Client: The target is a bacterial coenzyme Q-binding protein COQ10 START domain-containing protein.

Target sequence: MPTVRARRLIPAPREAVWAVVSDLASAPRWNRAWRRVEVVGEAGVGAVLRAEAEDGQTGEFEVAAWEPPERIVFVPRRGGPEEGSSWLLLEAQGLRLLERAEGATLVVMEARARIRGLRGLVAGWLLWPGYQRQGLEAALERLAALFPGGAP

Starting minibinder: GPKREFSLEGSLFRWLKKQVPAPRAEALEKGTPETIARFRTLASSVVFVFEKDPDPEVKAFVALLRRLLAQ

The two are predicted to dock like this:
Amino acid sequence: MPTVRARRLIPAPREAVWAVVSDLASAPRWNRAWRRVEVVGEAGVGAVLRAEAEDGQTGEFEVAAWEPPERIVFVPRRGGPEEGSSWLLLEAQGLRLLERAEGATLVVMEARARIRGLRGLVAGWLLWPGYQRQGLEAALERLAALFPGGAP
Amino acid sequence: GPKREFSLEGSLFRWLKKQVPAPRAEALEKGTPETIARFRTLASSVVFVFEKDPDPEVKAFVALLRRLLAQ
């Protein structure tokens, strides 16, 4: 299963970074994968994000893991494999916050794709990683910029 | 409404269209052997993945890549 990870050290305590990433409705401030987000239900496992992507696509995502102040995982809700012929699908997307020296936080973002067939194999291993890495790195750069000393 | 439901395949296509150098004979004629080989591998992979897509925009892009690969 193809997986893409990106990471960024942010000069801020984990709890401060958590306060930003756990505010799900405000995710578009830093994560351009989502242009607009509406949250249904309380933040936590089972919360639903009704989202519009930067490229204009819309979908629903569900929080599958919520482990303050460390981890959040999102899975597509109804935008999963609705067609039996799809060769590349988002399986999950998430983030993890790890404490580091001098009060810094290492933020790790990850996306996993489910693939089908040879077409999916080529797409998932040769094409998709560049797309996904660029998106994750951009999100981490913007997240870091919300903190003093976080900008490049 | 006519809003596009999330499709990772569609997002990848839109991104690839921006990333593949404007598909020009110039890129194939003036590149180093390594650069040309990388382009041909990328273009072949895109054609393989997207050649069955019924979307006219995808079909047009695939056709363009096929012409460049035939050079």

Consultant: All structures and binding effects here are predictions, and none of these binders has been made or tested.

Client: What does the first trial, E9→F/S11→F/V49→A, do to the binder?

Consultant: It gives a much poorer predicted binder, with no reliable placement on the target. In the starting design, the binder's E9 hydrogen-bonds to the backbone of target W87 and L88, S11 hydrogen-bonds to target D55 and Q57, and V49 nestles among target W87, V122, A123 and L127. Phenylalanine side chains cannot make those bonds and alanine fills less space, but the effects can't be separated.

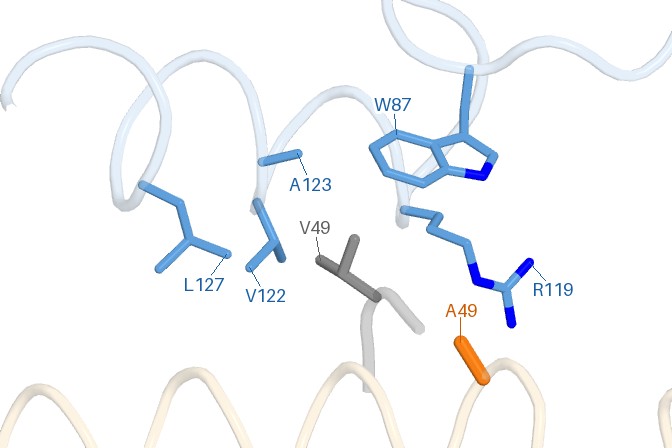
V49→A overlaid on the earlier pose near target W87, V122, A123 and L127, with the old side chain gray, the new one orange and target residues blue. Only one of the repeated predictions is pictured each time, with dashes for its possible hydrogen bonds; some don't hold up in repeat predictions, and the text doesn't count them.

Client: What about L42→E, in helix 2?

Consultant: This is a far poorer predicted binder, again without a dependable pose. The binder's L42 only grazes target L127, so lost contact explains little. Perhaps a charge is unwelcome beside that hydrophobic residue, or the leucine supports the binder's own fold.

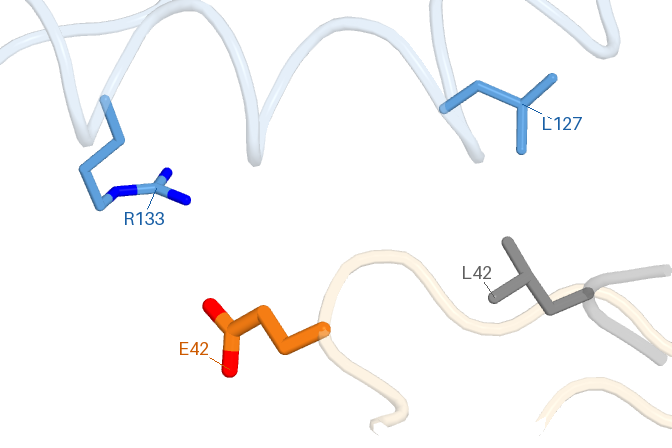
L42→E overlaid on the earlier pose, with target L127 and R133.

Client: How does E9→R/R14→P/L42→I fare?

Consultant: The result is a much poorer predicted binder. The binder's I42 does rest against target L127, and F6 reaches target A53 and F61. However, R9 touches W87 without the old hydrogen bonds, P14 gives up a salt bridge to target D55, and binder R4 and F6 lose their backbone pairing with target T58. Proline may also distort helix 1, though no single change can be blamed.

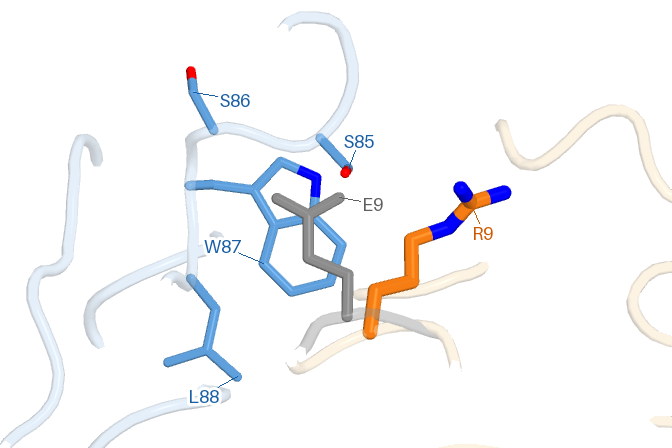
E9→R beside target S85, S86, W87 and L88.

Client: And R4→N/F6→M/L12→K?

Consultant: That makes a far poorer predicted binder, and the pose moves. The binder's N4 and M6 no longer pair with the target's T58 backbone, although M6 meets L90. Binder L12 lies against target L127, W128 and Y131, whereas K12 keeps only Y131, and binder L8 slips off target L89 and L90. A charge in this hydrophobic patch is one plausible cause.

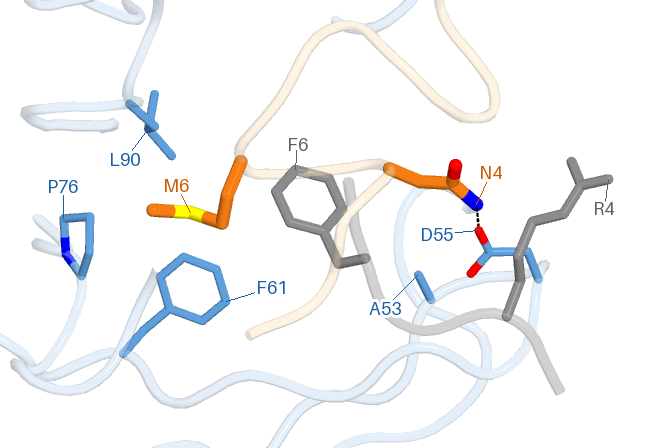
F6→M and R4→N, with the old binder overlaid on the new pose, near target A53, D55, F61, P76 and L90.

Client: What happens with L16→E/V49→A/K52→Y?

Consultant: The variant is a much poorer predicted binder and finds no convincing position. The binder's L16 and V49 both cover target L127, while K52 lies along target R119. Making one leucine-facing residue charged and shrinking the other may undermine that nonpolar contact, but the tyrosine could contribute too.

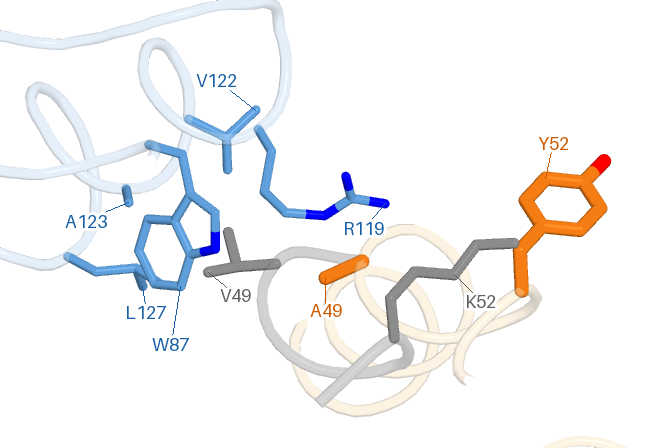
V49→A and K52→Y overlaid on the earlier pose, with target W87, R119, V122, A123 and L127.

Client: Suppose the only change is E9→D.

Consultant: Even that yields a far poorer predicted binder. The binder's D9 still touches target W87 but loses the hydrogen bonds to the W87 and L88 backbone. Aspartate is one carbon shorter than glutamate, so it may hold its charge against the loop without reaching the partners that would compensate for it.

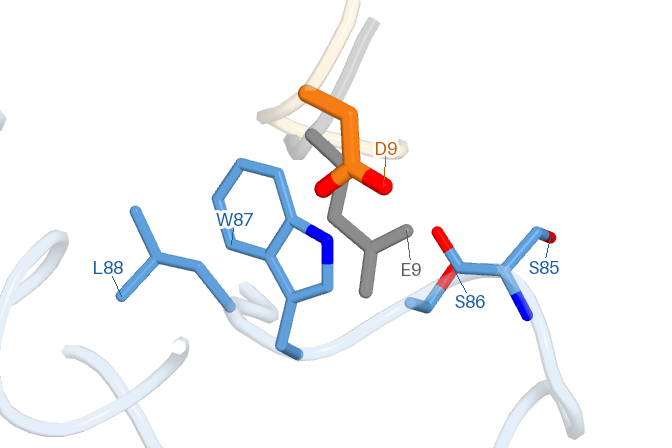
E9→D next to target S85, S86, W87 and L88.

Client: How about F48→L, in helix 2?

Consultant: It is about as good a predicted binder as the starting design, which remains the best design so far. The binder's F48 spans target L118, R119 and V122, and leucine retains just V122. A smaller hydrophobic side chain apparently suffices.

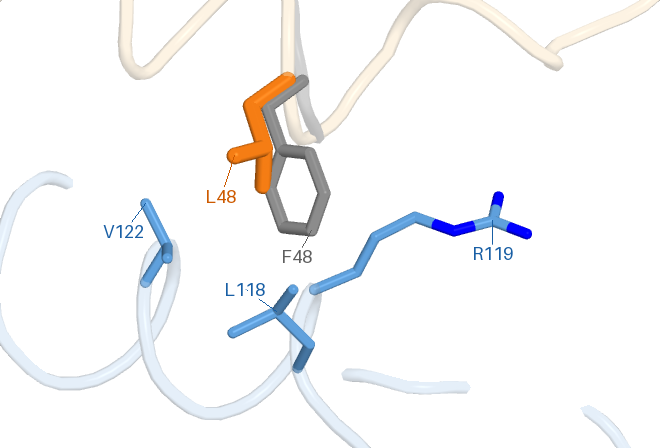
F48→L with target L118, R119 and V122.

Client: What does E51→L do?

Consultant: It leaves a comparable predicted binder and isn't kept. The binder's E51 only brushes target R119, and leucine makes no lasting contact. Binder F48 also loses its backbone hydrogen bond to R119, which suggests that bond is dispensable.

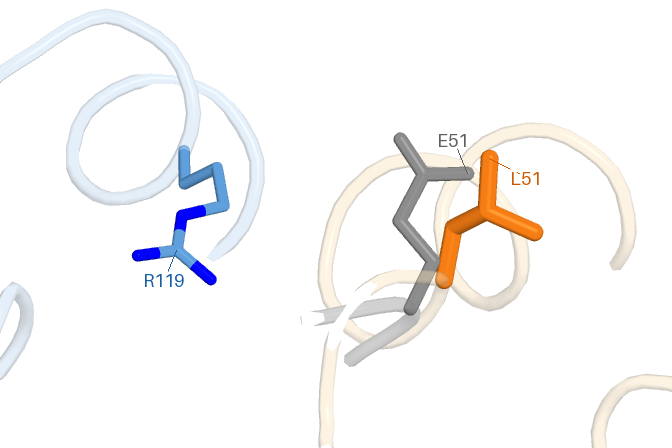
E51→L near target R119.

Client: And F48→T?

Consultant: Threonine makes a much poorer predicted binder. It has no stable contact with the target, and the pose shifts: binder V49 leaves target W87, A123 and L127, while binder F13 moves onto W87 and F50 onto V122. Since leucine is tolerated, position 48 probably needs enough hydrophobic reach to keep helix 2 seated.

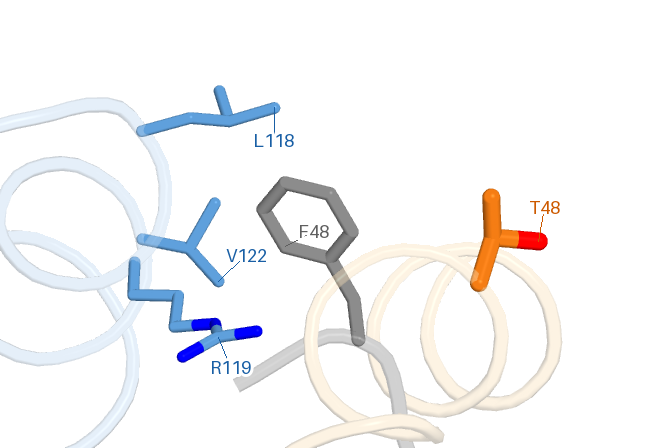
F48→T with target L118, R119 and V122.

Client: Where does S7→L/S11→D/L16→D lead?

Consultant: To a far poorer predicted binder, whose placement is uncertain. The binder's S7 bonds to target Q57 through its backbone, which leucine could in principle also do. The aspartates look more suspect, since position 11 faces the target's acidic D55 and position 16 its hydrophobic L127, but neither is tried alone.

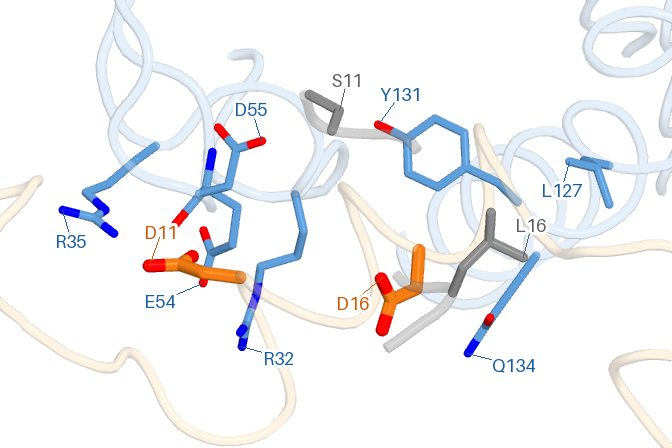
S11→D and L16→D overlaid on the earlier pose, with target residues including D55, L127, Y131 and Q134.

Client: What about reversing a charge with K52→E?

Consultant: The variant is an equally good predicted binder, more or less, and isn't carried forward. Where the binder's lysine lies against target R119, glutamate forms a salt bridge, and binder R4 adds a backbone hydrogen bond to target T58. Water competes for charges at an interface's edge, which may be why the bridge brings no clear gain.

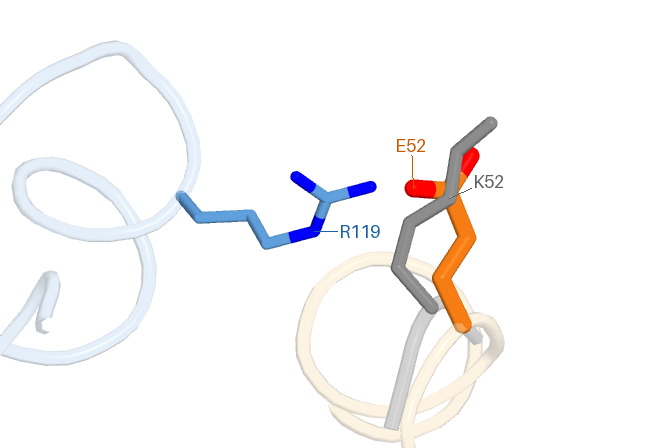
K52→E beside target R119.

Client: How does K3→E/E9→A/L16→H turn out?

Consultant: It is a much poorer predicted binder, lacking a trustworthy pose. The binder's K3 sits near target R36, so glutamate might relieve a repulsion. Meanwhile, A9 cannot make glutamate's hydrogen bonds and H16 brings a polar ring toward target L127. Which change matters most is unresolved.

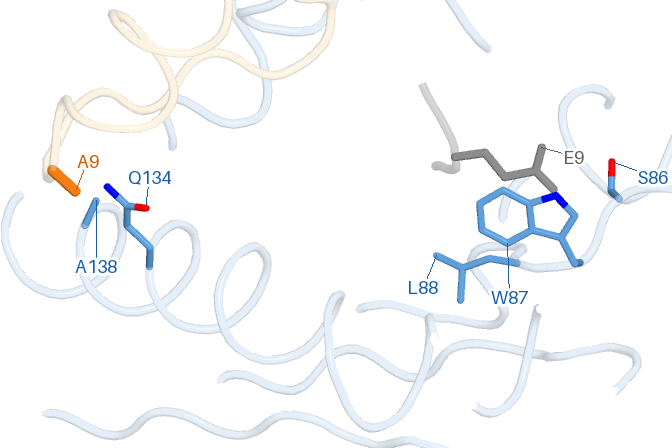
E9→A overlaid on the earlier pose, with target residues including S86, W87 and L88.

Client: What if the side chain goes entirely, with E9→G?

Consultant: That gives a similar predicted binder, so the starting design stays. The binder's G9 has only glancing contact with target W87 and L88. Glutamate's hydrogen bonds therefore aren't essential, and the trouble with aspartate is more likely a badly placed charge than missing bonds.

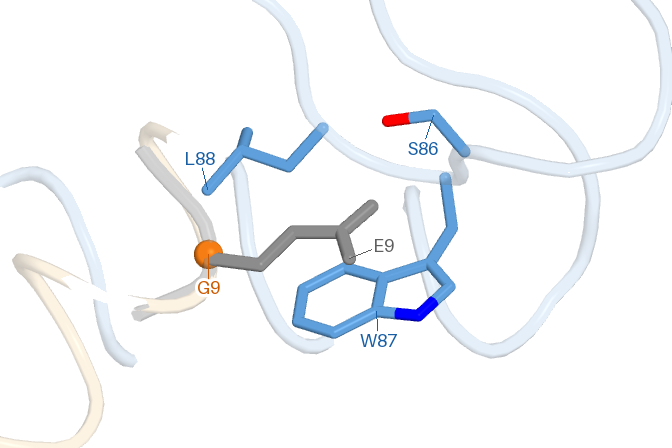
E9→G with target S86, W87 and L88.

Client: And E5→T/E9→M/L16→A?

Consultant: Together they make neither a better nor a poorer predicted binder, and aren't kept. The binder's T5 removes a negative charge near target E82, and M9 rests on target W87 and L88. A16 lets go of target L127, while binder V49 and F50 lose W87. Gains and losses may cancel, but leucine at 16 is not required in this combination.

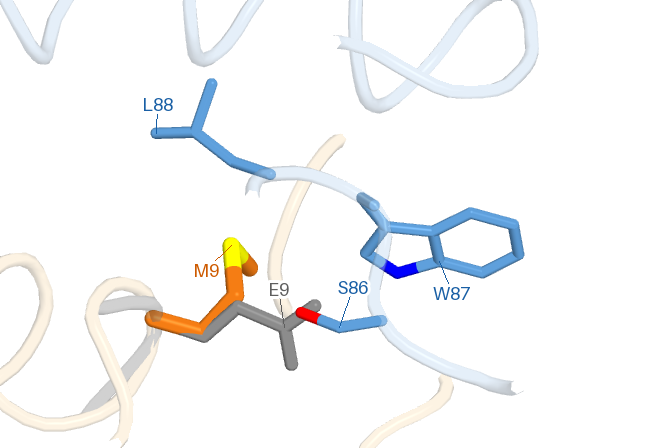
E9→M against target S86, W87 and L88.

Client: What comes of L8→E/E9→D/L12→K?

Consultant: A far poorer predicted binder, with no credible docking position. The binder's L8 sits among target L88, L89, L90 and W128, and L12 covers the adjoining L127, W128 and Y131. Burying charges there should be costly, but E9→D is very damaging by itself, so the leucines' share is unknown.

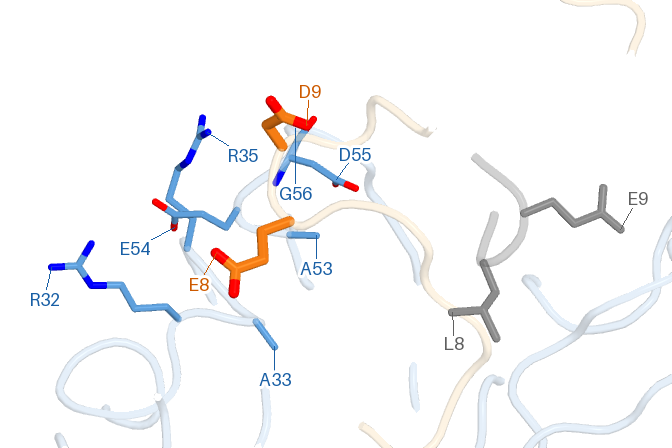
L8→E and E9→D overlaid on the earlier pose, near target residues including R35, E54 and D55.

Client: How does F6→Q compare?

Consultant: It is roughly level with the best design so far as a predicted binder, and is set aside. The binder's Q6 only skims target Q57 and T58, and the backbone pairing of positions 4 and 6 with T58 is lost, while binder L8 gains target Y131. That pairing seems not to be indispensable.

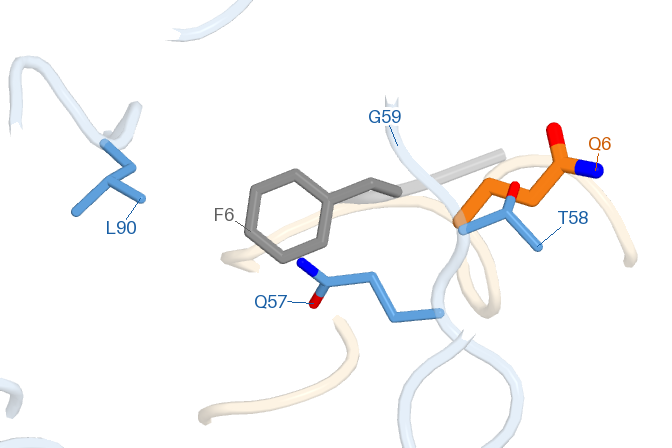
F6→Q near target Q57, T58, G59 and L90.

Client: What about E9→Q/G10→F/S45→Q?

Consultant: This is a better predicted binder and becomes the best design so far. The binder's Q9 hydrogen-bonds to target W87, including its backbone; unlike glutamate, its neutral amide can both donate and accept such bonds. F10 leans on target Q57, where glycine has no steady contact. Q45 extends serine's contact with target L127 to V122 and L126. Binder F6 also gains target F61, though V46 loses L127. Any of the three changes could be responsible.

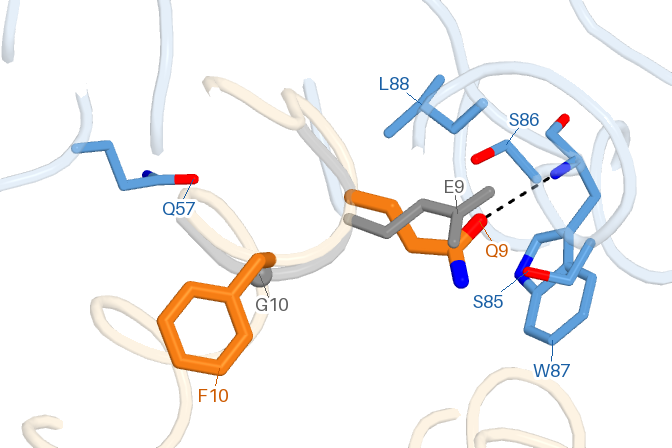
E9→Q and G10→F with target Q57, S85, S86, W87 and L88.

Client: And adding A63→K to that design?

Consultant: It makes a better predicted binder again and is kept. Position 63, in the binder's helix 3, has no persistent target contact with either side chain. Binder D53 newly touches target W87, so the effect may be indirect, but the contacts don't really explain it.

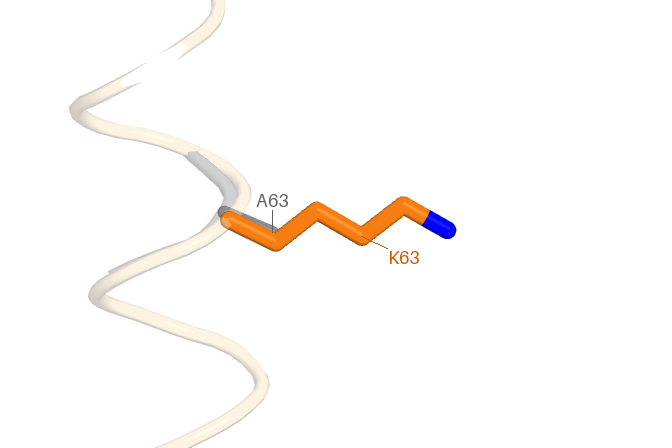
A63→K, with no target residue close enough to be drawn.

Client: Which design is best overall?

Consultant: The one carrying E9→Q/G10→F/S45→Q/A63→K. It is a far better predicted binder than the starting design, with a confidently modelled interface.

Final sequence: GPKREFSLQFSLFRWLKKQVPAPRAEALEKGTPETIARFRTLASQVVFVFEKDPDPEVKAFVKLLRRLLAQ

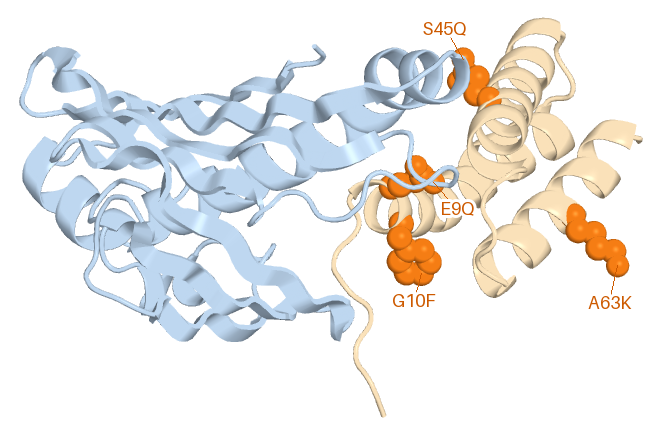
The whole final complex, target pale blue and binder pale orange, with side chains that differ from the start as orange spheres.

Client: So what does this target want from a binder?

Consultant: The predictions favor a hydrophobic center. Binder L8 and L12 cover target L88 to L90, L127, W128 and Y131, with W15 alongside on G130 and Y131. From helix 2, V49 meets target V122, A123 and L127, and position 48 needs a sizeable nonpolar side chain such as phenylalanine or leucine.

Around that center, the favored design has neutral hydrogen-bonding residues, with Q9 at target W87 and S11 at target Q57. It also has F10 against Q57 and Q45 across target V122 and L127, though Q9, F10 and Q45 are supported only as a set. Lysine is favored at 63, away from the interface. Binder positions 6, 51 and 52 tolerate the single changes tried.

The predictions argue against aspartate at 9, glutamate at 42 and threonine at 48. Less certainly, since these changes come only in combinations, they also disfavor charges at 8, 11, 12 and 16, proline at 14 and alanine at 49.